# Side-chain changes in a nanobody against a Sphaeropleales ubiquitin-like domain

The nanobody covered a surface made of a strand, the face of a helix and adjoining loops on a ubiquitin-like domain-containing protein from Sphaeropleales. No design was assayed, and all structures and effects on binding described here were computed predictions.

Target sequence: MIQLRLRHPNGDIGPFEVVESLTISQVKEVTFSQWPTEGPLSKENPTSASELRILCAGKFLENGKQLKDYRKEMGDPDAGAVVTMHVLVRPAAAGKAAAKDADDAAKQKSGCGCVIC

Starting nanobody: QVQLQESGGGLVQPGGSLRLSCAASGRAFGILEASWFRQAPGKEREFVAVAYRGPRLTFYADSVQGRFTVSRDDAKNTVYLQMNSLKPEDTAVYYCAIRVREGESWSSAYWGQGTQVTVSS

Modelled complex:
């Protein structure tokens, strides 16, 4: 067992007690089930676990893989260690449009007077 | 502050069953995860089972797969471990641990005192 802390710009979630045989999709399910209902992080408001993306050591983790497949990225943690990763919220299919708006300030197709570049 | 009271341990024959309970008192609203650990004499504490908040988010150590079931009664702030088909190697002190939301994005872990389970003929 290790402890997993997921860091987001608006706050941390966890740490969780996790077995390393959990898949990344299962880690997302646990994180989603514990998503805060109040405070800055609640404003991200994911609608499903599939909207979550997890990063470790600069690498996005793949849903079908297990935590133990990423031991190198985690620094080969000892049992009971706290491992910190990052979490981002991105909408699934409808989120292409929303994520496009949020991340694409540099696209410069805006016709309005507010420029975010 | 949260206090945990474990109960249900005891002496049981191989193949028997026990149900452990872990009752949380004090400010125990918002249990995020509930876990069971065990420690046999001369061995390190090992993970047994965890129940996260949410439906069917339970996970088990390989050594107890199919024999143990963890469950939650959030209305009573109580966590259970149903132990079936007990073996002598299940003999240990069993500890309950819960993680409770304390602030908007942080939580604290609380541990019980442990309850002895002895499986012998």
């Amino acid at each position: 067992m290790i402890q997993l802390r997921l860091r987001h710009p608006n706050g941390d979630i966890g740490p969780f007690e996790v077995v390393e045989s959990l898949t990344i999709s299962q880690v997302k399910e646990v994180t989603f089930s514990q998503w805060p209902t109040e405070g800055p992080l609640s404003k991200e408001n994911p609608t499903s676990a599939s909207e979550l993306r997890i990063l470790c050591a600069g690498k996005f983790l793949e849903n079908g893989k297990q935590l133990k497949d990423y031991r190198k990225e985690m620094g080969d943690p000892d049992a009971g260690a706290v491992v910190t990763m990052h979490v981002l919220v991105r909408p699934a299919a409808a989120g292409k449009a929303a994520a496009k708006d949020a991340d694409d300030a540099a696209k410069q197709k805006s016709g309005c007077g507010c420029v975010i570049c | 502050q949260v206090q945990l009271q474990e109960s249900g341990g005891g002496l049981v024959q191989p193949g028997g069953s026990l149900r452990l309970s872990c009752a949380a008192s004090g400010r125990a609203f918002g249990i995020l995860e509930a876990s069971w650990f065990r420690q046999a004499p001369g061995k390190e504490r090992e993970f047994v089972a965890v129940a996260y908040r949410g439906p069917r988010l339970t996970f088990y150590a390989d050594s107890v797969q199919g024999r143990f079931t963890v469950s939650r009664d959030d209305a009573k702030n109580t966590v259970y471990l149903q132990m079936n088909s007990l073996k002598p190697e299940d003999t240990a002190v069993y500890y309950c641990a819960i993680r409770v939301r304390e602030g908007e994005s942080w939580s604290s872990a609380y541990w019980g005192q442990g309850t002895q389970v002895t499986v012998s003929s």

Residues are numbered sequentially along each chain, not by an antibody scheme, and belong to the binder unless identified as the target's. At the outset, all three binding loops (CDR1, CDR2 and CDR3) met the target, chiefly along its strand at Phe16 and Glu17 and its helix from Gln26 to Gln34. The starting design served as the first running best.

## The framework edge

The first mutant carried Phe59Leu, replacing a framework ring that rested against target Leu22 and Gln26. The edit was predicted to weaken binding and was not kept. The mutant could not be placed reliably on the target, so its contacts were unknown. Leucine is also hydrophobic, but it may have been too small to cover the same patch.

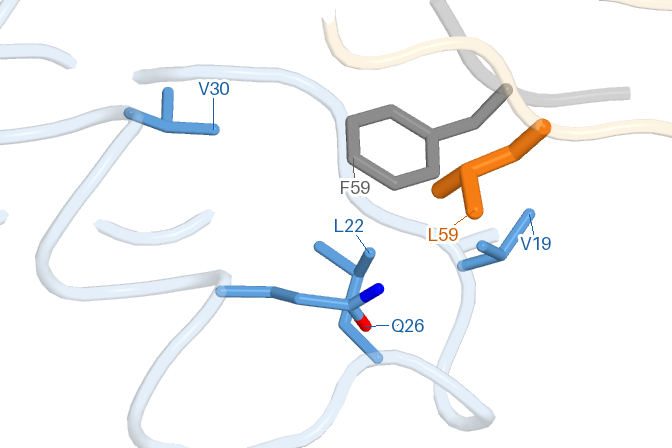
Phe59Leu near target Val19, Leu22, Gln26 and Val30, with the old side chain in gray, the new one in orange and target residues in blue. Only one of the repeated predictions is pictured each time, with dashes for its possible hydrogen bonds; the description keeps to bonds found in a majority of the models.

## CDR3 along the target's loops and strand

Glu104His changed a CDR3 residue that only grazed target Pro36, Glu38, Gly39 and Pro40. The result was a large predicted gain, and this mutant became the running best. His104 settled against target Glu38 and Gly39, while Ser105 and Ser107 formed main-chain hydrogen bonds with target Gly14. The ring probably supplied a useful packing surface, and removing a negative charge near target Glu38 may also have helped.

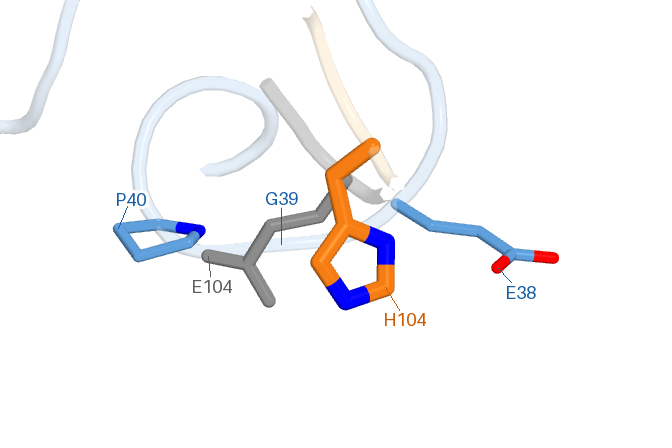
Glu104His beside target Glu38, Gly39 and Pro40.

Ala109Leu enlarged a CDR3 residue that had no persistent contact with the target. It was predicted to improve binding and joined His104 in the running best. Leu109 reached target Glu17, plausibly covering the nonpolar stem of that side chain. Elsewhere, Trp106 gained contact with target Ile13 and Arg101 with target Pro36, while Ser105 lost hydrogen bonds, so part of the benefit may have come from a shift of the loop.

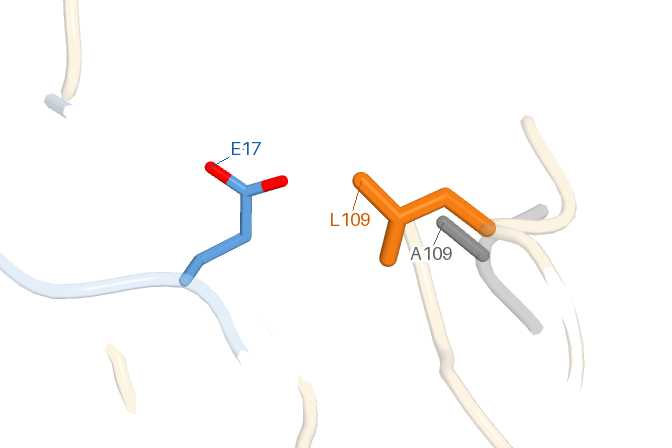
Ala109Leu beside target Glu17.

## CDR2 at the helix and CDR3 at the neighboring loop

In Gly54Pro + His104Ser, the original glycine in CDR2 brushed target Ser33, and the histidine lay against target Glu38 and Gly39. The calculation strongly disfavored the pair, which was dropped. No dependable model of the complex emerged, and this mutant alone could not show which edit was responsible.

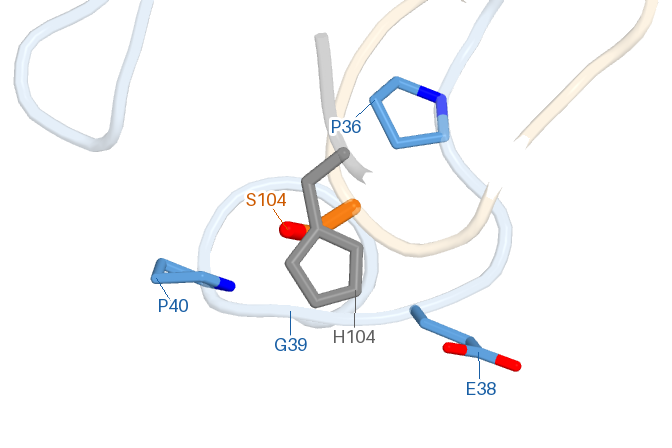
His104Ser with target Pro36, Glu38, Gly39 and Pro40.

Arg53Ala + Gly54Pro altered the same glycine together with its neighbor, an arginine hydrogen-bonded to target Ser33. A predicted loss left the running best unchanged. Ala53 kept the bond made through its own backbone but lost the one to the backbone of target Ser33, against which Pro54 now rested. The new packing may not have repaid the loss of the arginine side chain.

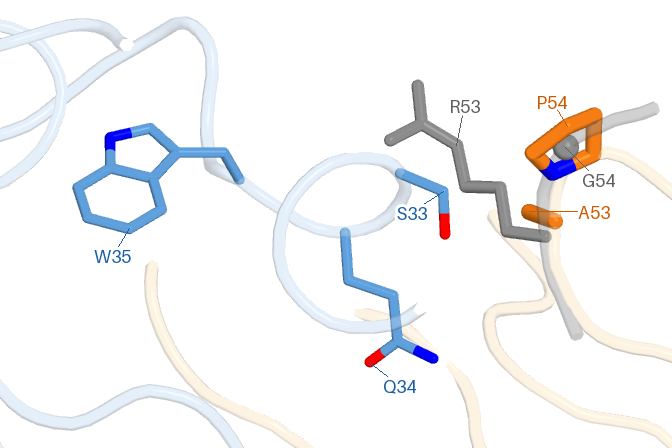
Arg53Ala + Gly54Pro near target Ser33, Gln34 and Trp35.

His104Ser, made alone, removed the ring that lay on target Glu38 and Gly39. It was predicted to be highly damaging, and histidine stayed. Serine made only glancing contact with target Glu38. Because serine also lacks a negative charge, the value of histidine seemed to depend on its packing and not merely on relief of repulsion.

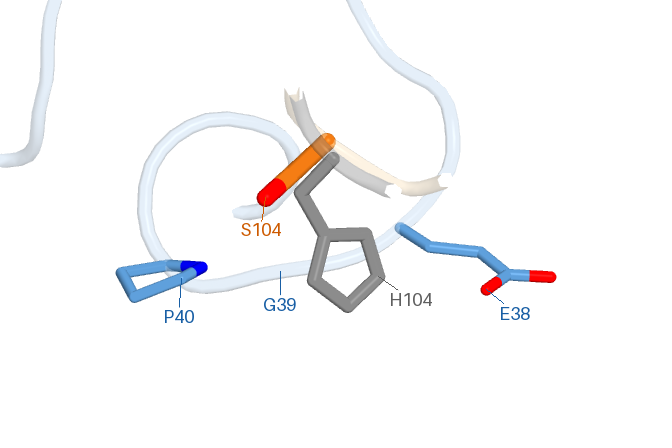
His104Ser beside target Glu38, Gly39 and Pro40.

## CDR3 and CDR1 around the target's glutamates

Arg99Ser shortened a CDR3 residue that formed a salt bridge with target Glu17, leaned on target Pro15 and hydrogen-bonded to that proline's backbone. Binding was predicted to weaken sharply, so arginine was retained. The complex could not be modelled with confidence. Serine presumably lacked both the reach and the positive charge that suited this acidic part of the strand.

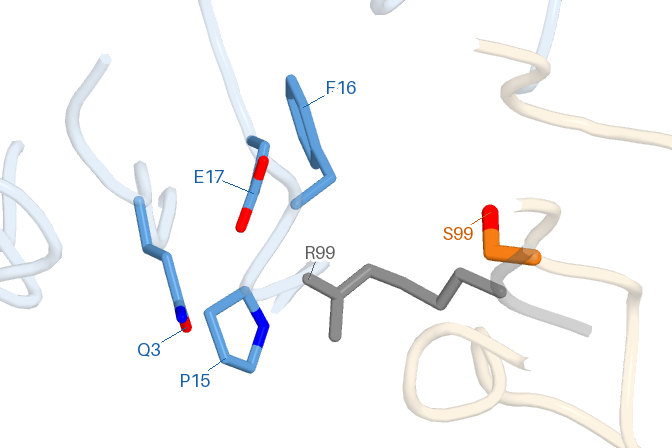
Arg99Ser with target Gln3, Pro15, Phe16 and Glu17.

Glu102Gly + His104Ser changed a glutamate with no lasting target contact, along with the histidine on target Glu38 and Gly39. The predicted loss was large, and neither edit was kept. The binding geometry was uncertain. Removal of the histidine could have accounted for the result, leaving the effect of Gly102 unresolved.

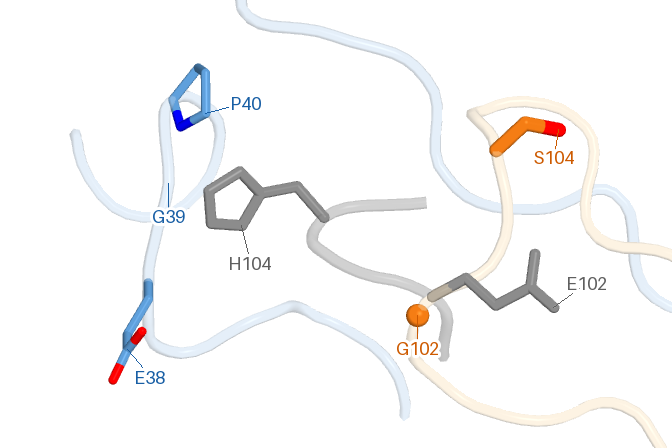
Glu102Gly + His104Ser, overlaid on the earlier design's pose, near target Glu38, Gly39 and Pro40.

Glu33Ser + His104Ser paired the same histidine replacement with an edit in CDR1, where Glu33 touched target Phe16 and Glu17 and hydrogen-bonded to the latter's backbone. This mutant was disfavored by the calculation and set aside. Ser33 scarcely reached target Glu17, Ser104 contacted target Glu38, and Trp106 lost its packing on target Ile13 and Gly14 and its hydrogen bond to target Gln34. The penalty was milder than for His104Ser alone, possibly because Glu33Ser removed a negative charge near target Glu17.

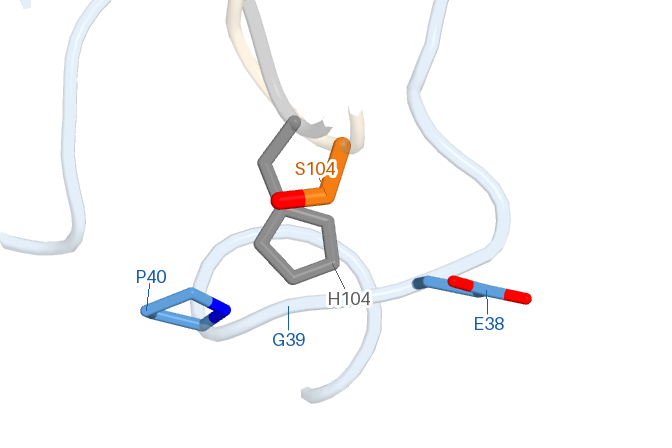
His104Ser near target Glu38, Gly39 and Pro40.

## The target helix around Ser33 and Gln34

Gly54Pro was next made by itself, at the glycine that skimmed target Ser33. It was predicted to impair binding severely, and the running best stood. Pro54 found no stable contact, while Leu32 and Arg101 lost interactions with target Gln34 and His104 came away from target Glu38. With arginine beside it, the rigid proline may have imposed a loop shape that disturbed the wider interface.

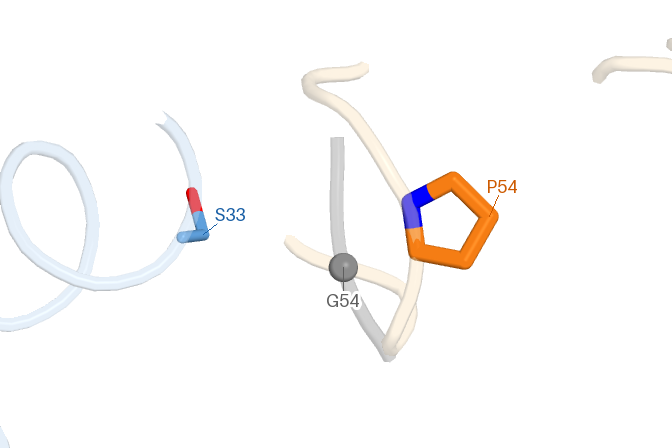
Gly54Pro beside target Ser33.

Arg53Leu + Gly54Pro replaced both that glycine and the arginine hydrogen-bonded to target Ser33. The combination was predicted to be advantageous, and both edits entered the running best. Leu53 hardly touched target Gln34, but Pro54 fitted against target Ser33 and Gln34 and made a backbone hydrogen bond to the latter. Pro55 gained contact with target Glu29 and Val30 as Leu57 left that glutamate. Since Pro54 had been disfavored beside arginine or alanine, leucine apparently helped the loop seat on the helix, although its own sparse contact did not explain how.

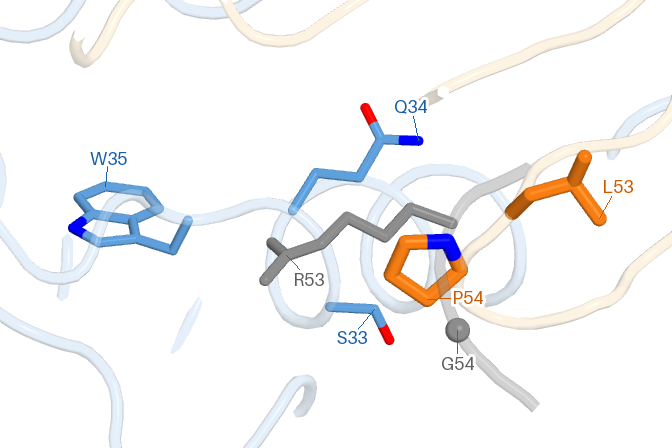
Arg53Leu + Gly54Pro near target Ser33, Gln34 and Trp35.

Leu32Val + Pro55Arg changed a CDR1 leucine that packed against and hydrogen-bonded to target Gln34, and a proline lying across target Glu29, Val30 and Ser33. A large predicted loss ruled the pair out. Val32 kept only the backbone hydrogen bond. Arg55 contacted target Phe32 and Ser33 and bonded to the former's backbone, but Pro54 lost its packing on target Ser33 and its bond to target Gln34. Either the shorter valine or a rearranged CDR2 could have been responsible.

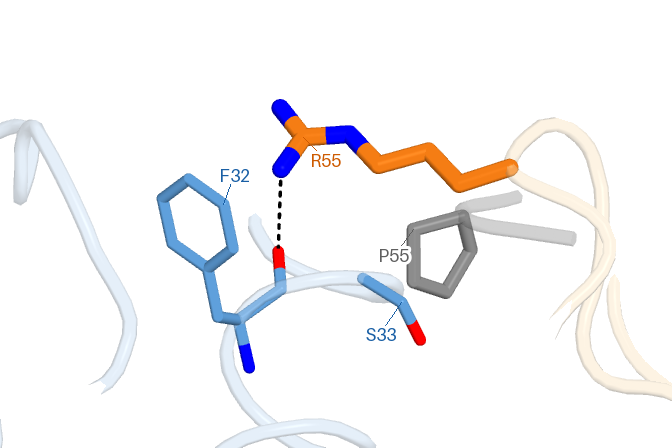
Pro55Arg near target Phe32 and Ser33, with the old binder overlaid on the new pose.

Pro55Ala + Arg101Lys edited the same helix-facing proline and a CDR3 arginine that hydrogen-bonded to the backbone of target Gln34. The mutant was strongly disfavored by the calculation and was not carried forward. Ala55 touched only target Val30, and Lys101 lost the hydrogen bond despite keeping the charge. Pro54 also withdrew from target Gln34. Both the proline ring and arginine's bonding geometry may have mattered, but their effects were not separated.

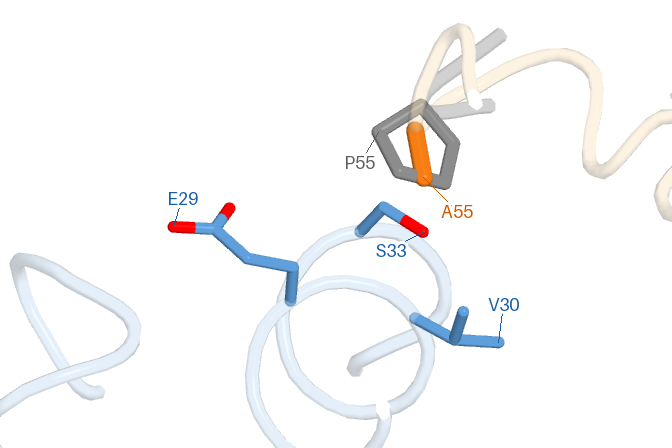
Pro55Ala with target Glu29, Val30 and Ser33.

Leu32Ile substituted an isomer for the leucine lying against target Gln34. It was predicted to weaken binding greatly, and leucine remained. Ile32 preserved both the packing and the backbone hydrogen bond, so the contacts did not explain the result. Branching next to the backbone, shared by isoleucine and valine, may have been a poor fit here.

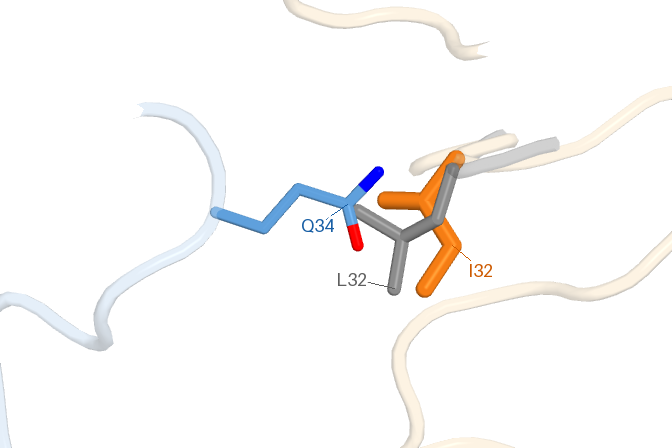
Leu32Ile beside target Gln34.

## Between the target's strand and helix

Pro54Lys + Trp106Ser replaced the proline on target Ser33 and Gln34 and a CDR3 tryptophan that spanned target Ile13, Gly14, Phe16, Gln34 and Pro36, hydrogen-bonding to the glutamine. The pair was predicted to be very damaging and was discarded. No trustworthy placement was obtained. Serine probably could not fill the space left by the indole, though loss of the proline may have contributed as well.

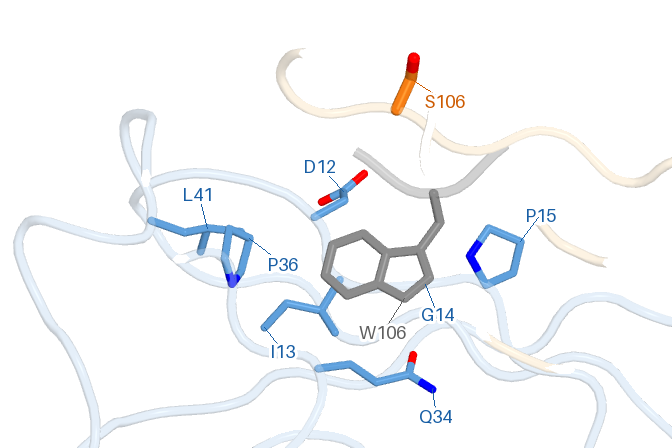
Trp106Ser, overlaid on the earlier design's pose, near target Ile13, Gly14, Pro15, Gln34 and Pro36.

Tyr52His altered a CDR2 tyrosine that hydrogen-bonded to the backbone of target Glu17 and lay against target Glu17, Leu22 and Val30. The calculation heavily disfavored it, and tyrosine was kept. His52 retained the hydrogen bond but packed only against target Val30, and Leu109 lost contact with target Glu17. The smaller, more polar ring seemed unable to fill the space between strand and helix.

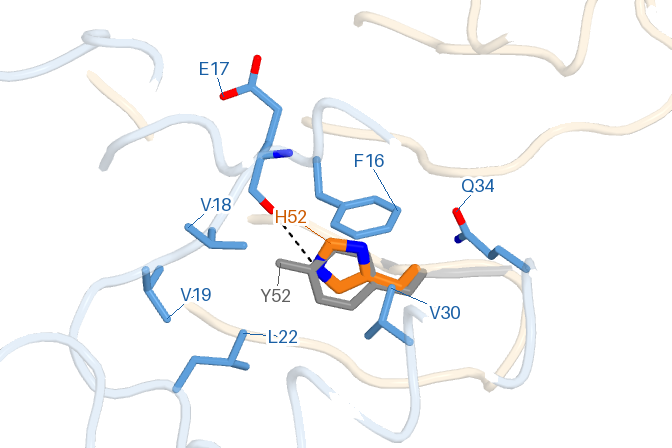
Tyr52His among target Phe16, Glu17, Val19, Leu22 and Val30.

## The interface as a whole

The best design overall carried Arg53Leu + Gly54Pro + Glu104His + Ala109Leu. It represented a large predicted gain over the start, and its interface was modelled with confidence.

Final nanobody: QVQLQESGGGLVQPGGSLRLSCAASGRAFGILEASWFRQAPGKEREFVAVAYLPPRLTFYADSVQGRFTVSRDDAKNTVYLQMNSLKPEDTAVYYCAIRVREGHSWSSLYWGQGTQVTVSS

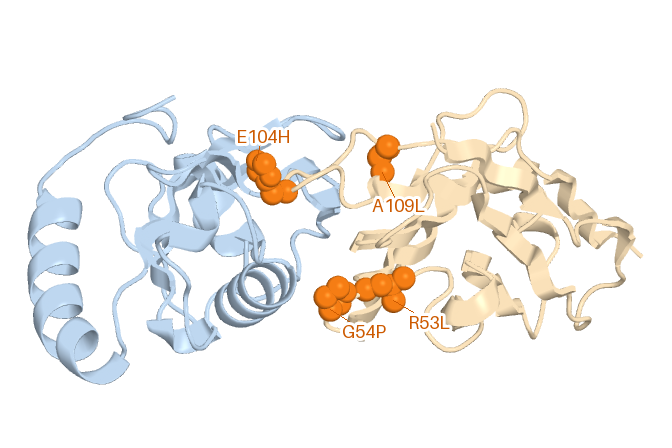
The whole final complex, with the target in pale blue, the binder in pale orange and side chains that differ from the start as orange spheres.

Along the target's strand, the predictions favored surrounding its Glu17 with a long positive side chain at binder position 99, a leucine at 109 and a tyrosine at 52 that also reached the helix. They favored rings at the edges of the site, with His104 on target Glu38 and Gly39 and Phe59 on target Leu22 and Gln26. On the helix, they favored Leu32 against target Gln34, and Pro54 only when Leu53 accompanied it. Pro55, Arg101 and the broad aromatic Trp106 also appeared to carry the interface, although each was changed only alongside another edit.

The calculations argued against an acidic residue at 104, smaller side chains at 52, 59, 99 or 104, and proline at 54 beside arginine or alanine. They also cautioned against assuming that a similar side chain would serve, since even isoleucine for Leu32 brought a large predicted loss.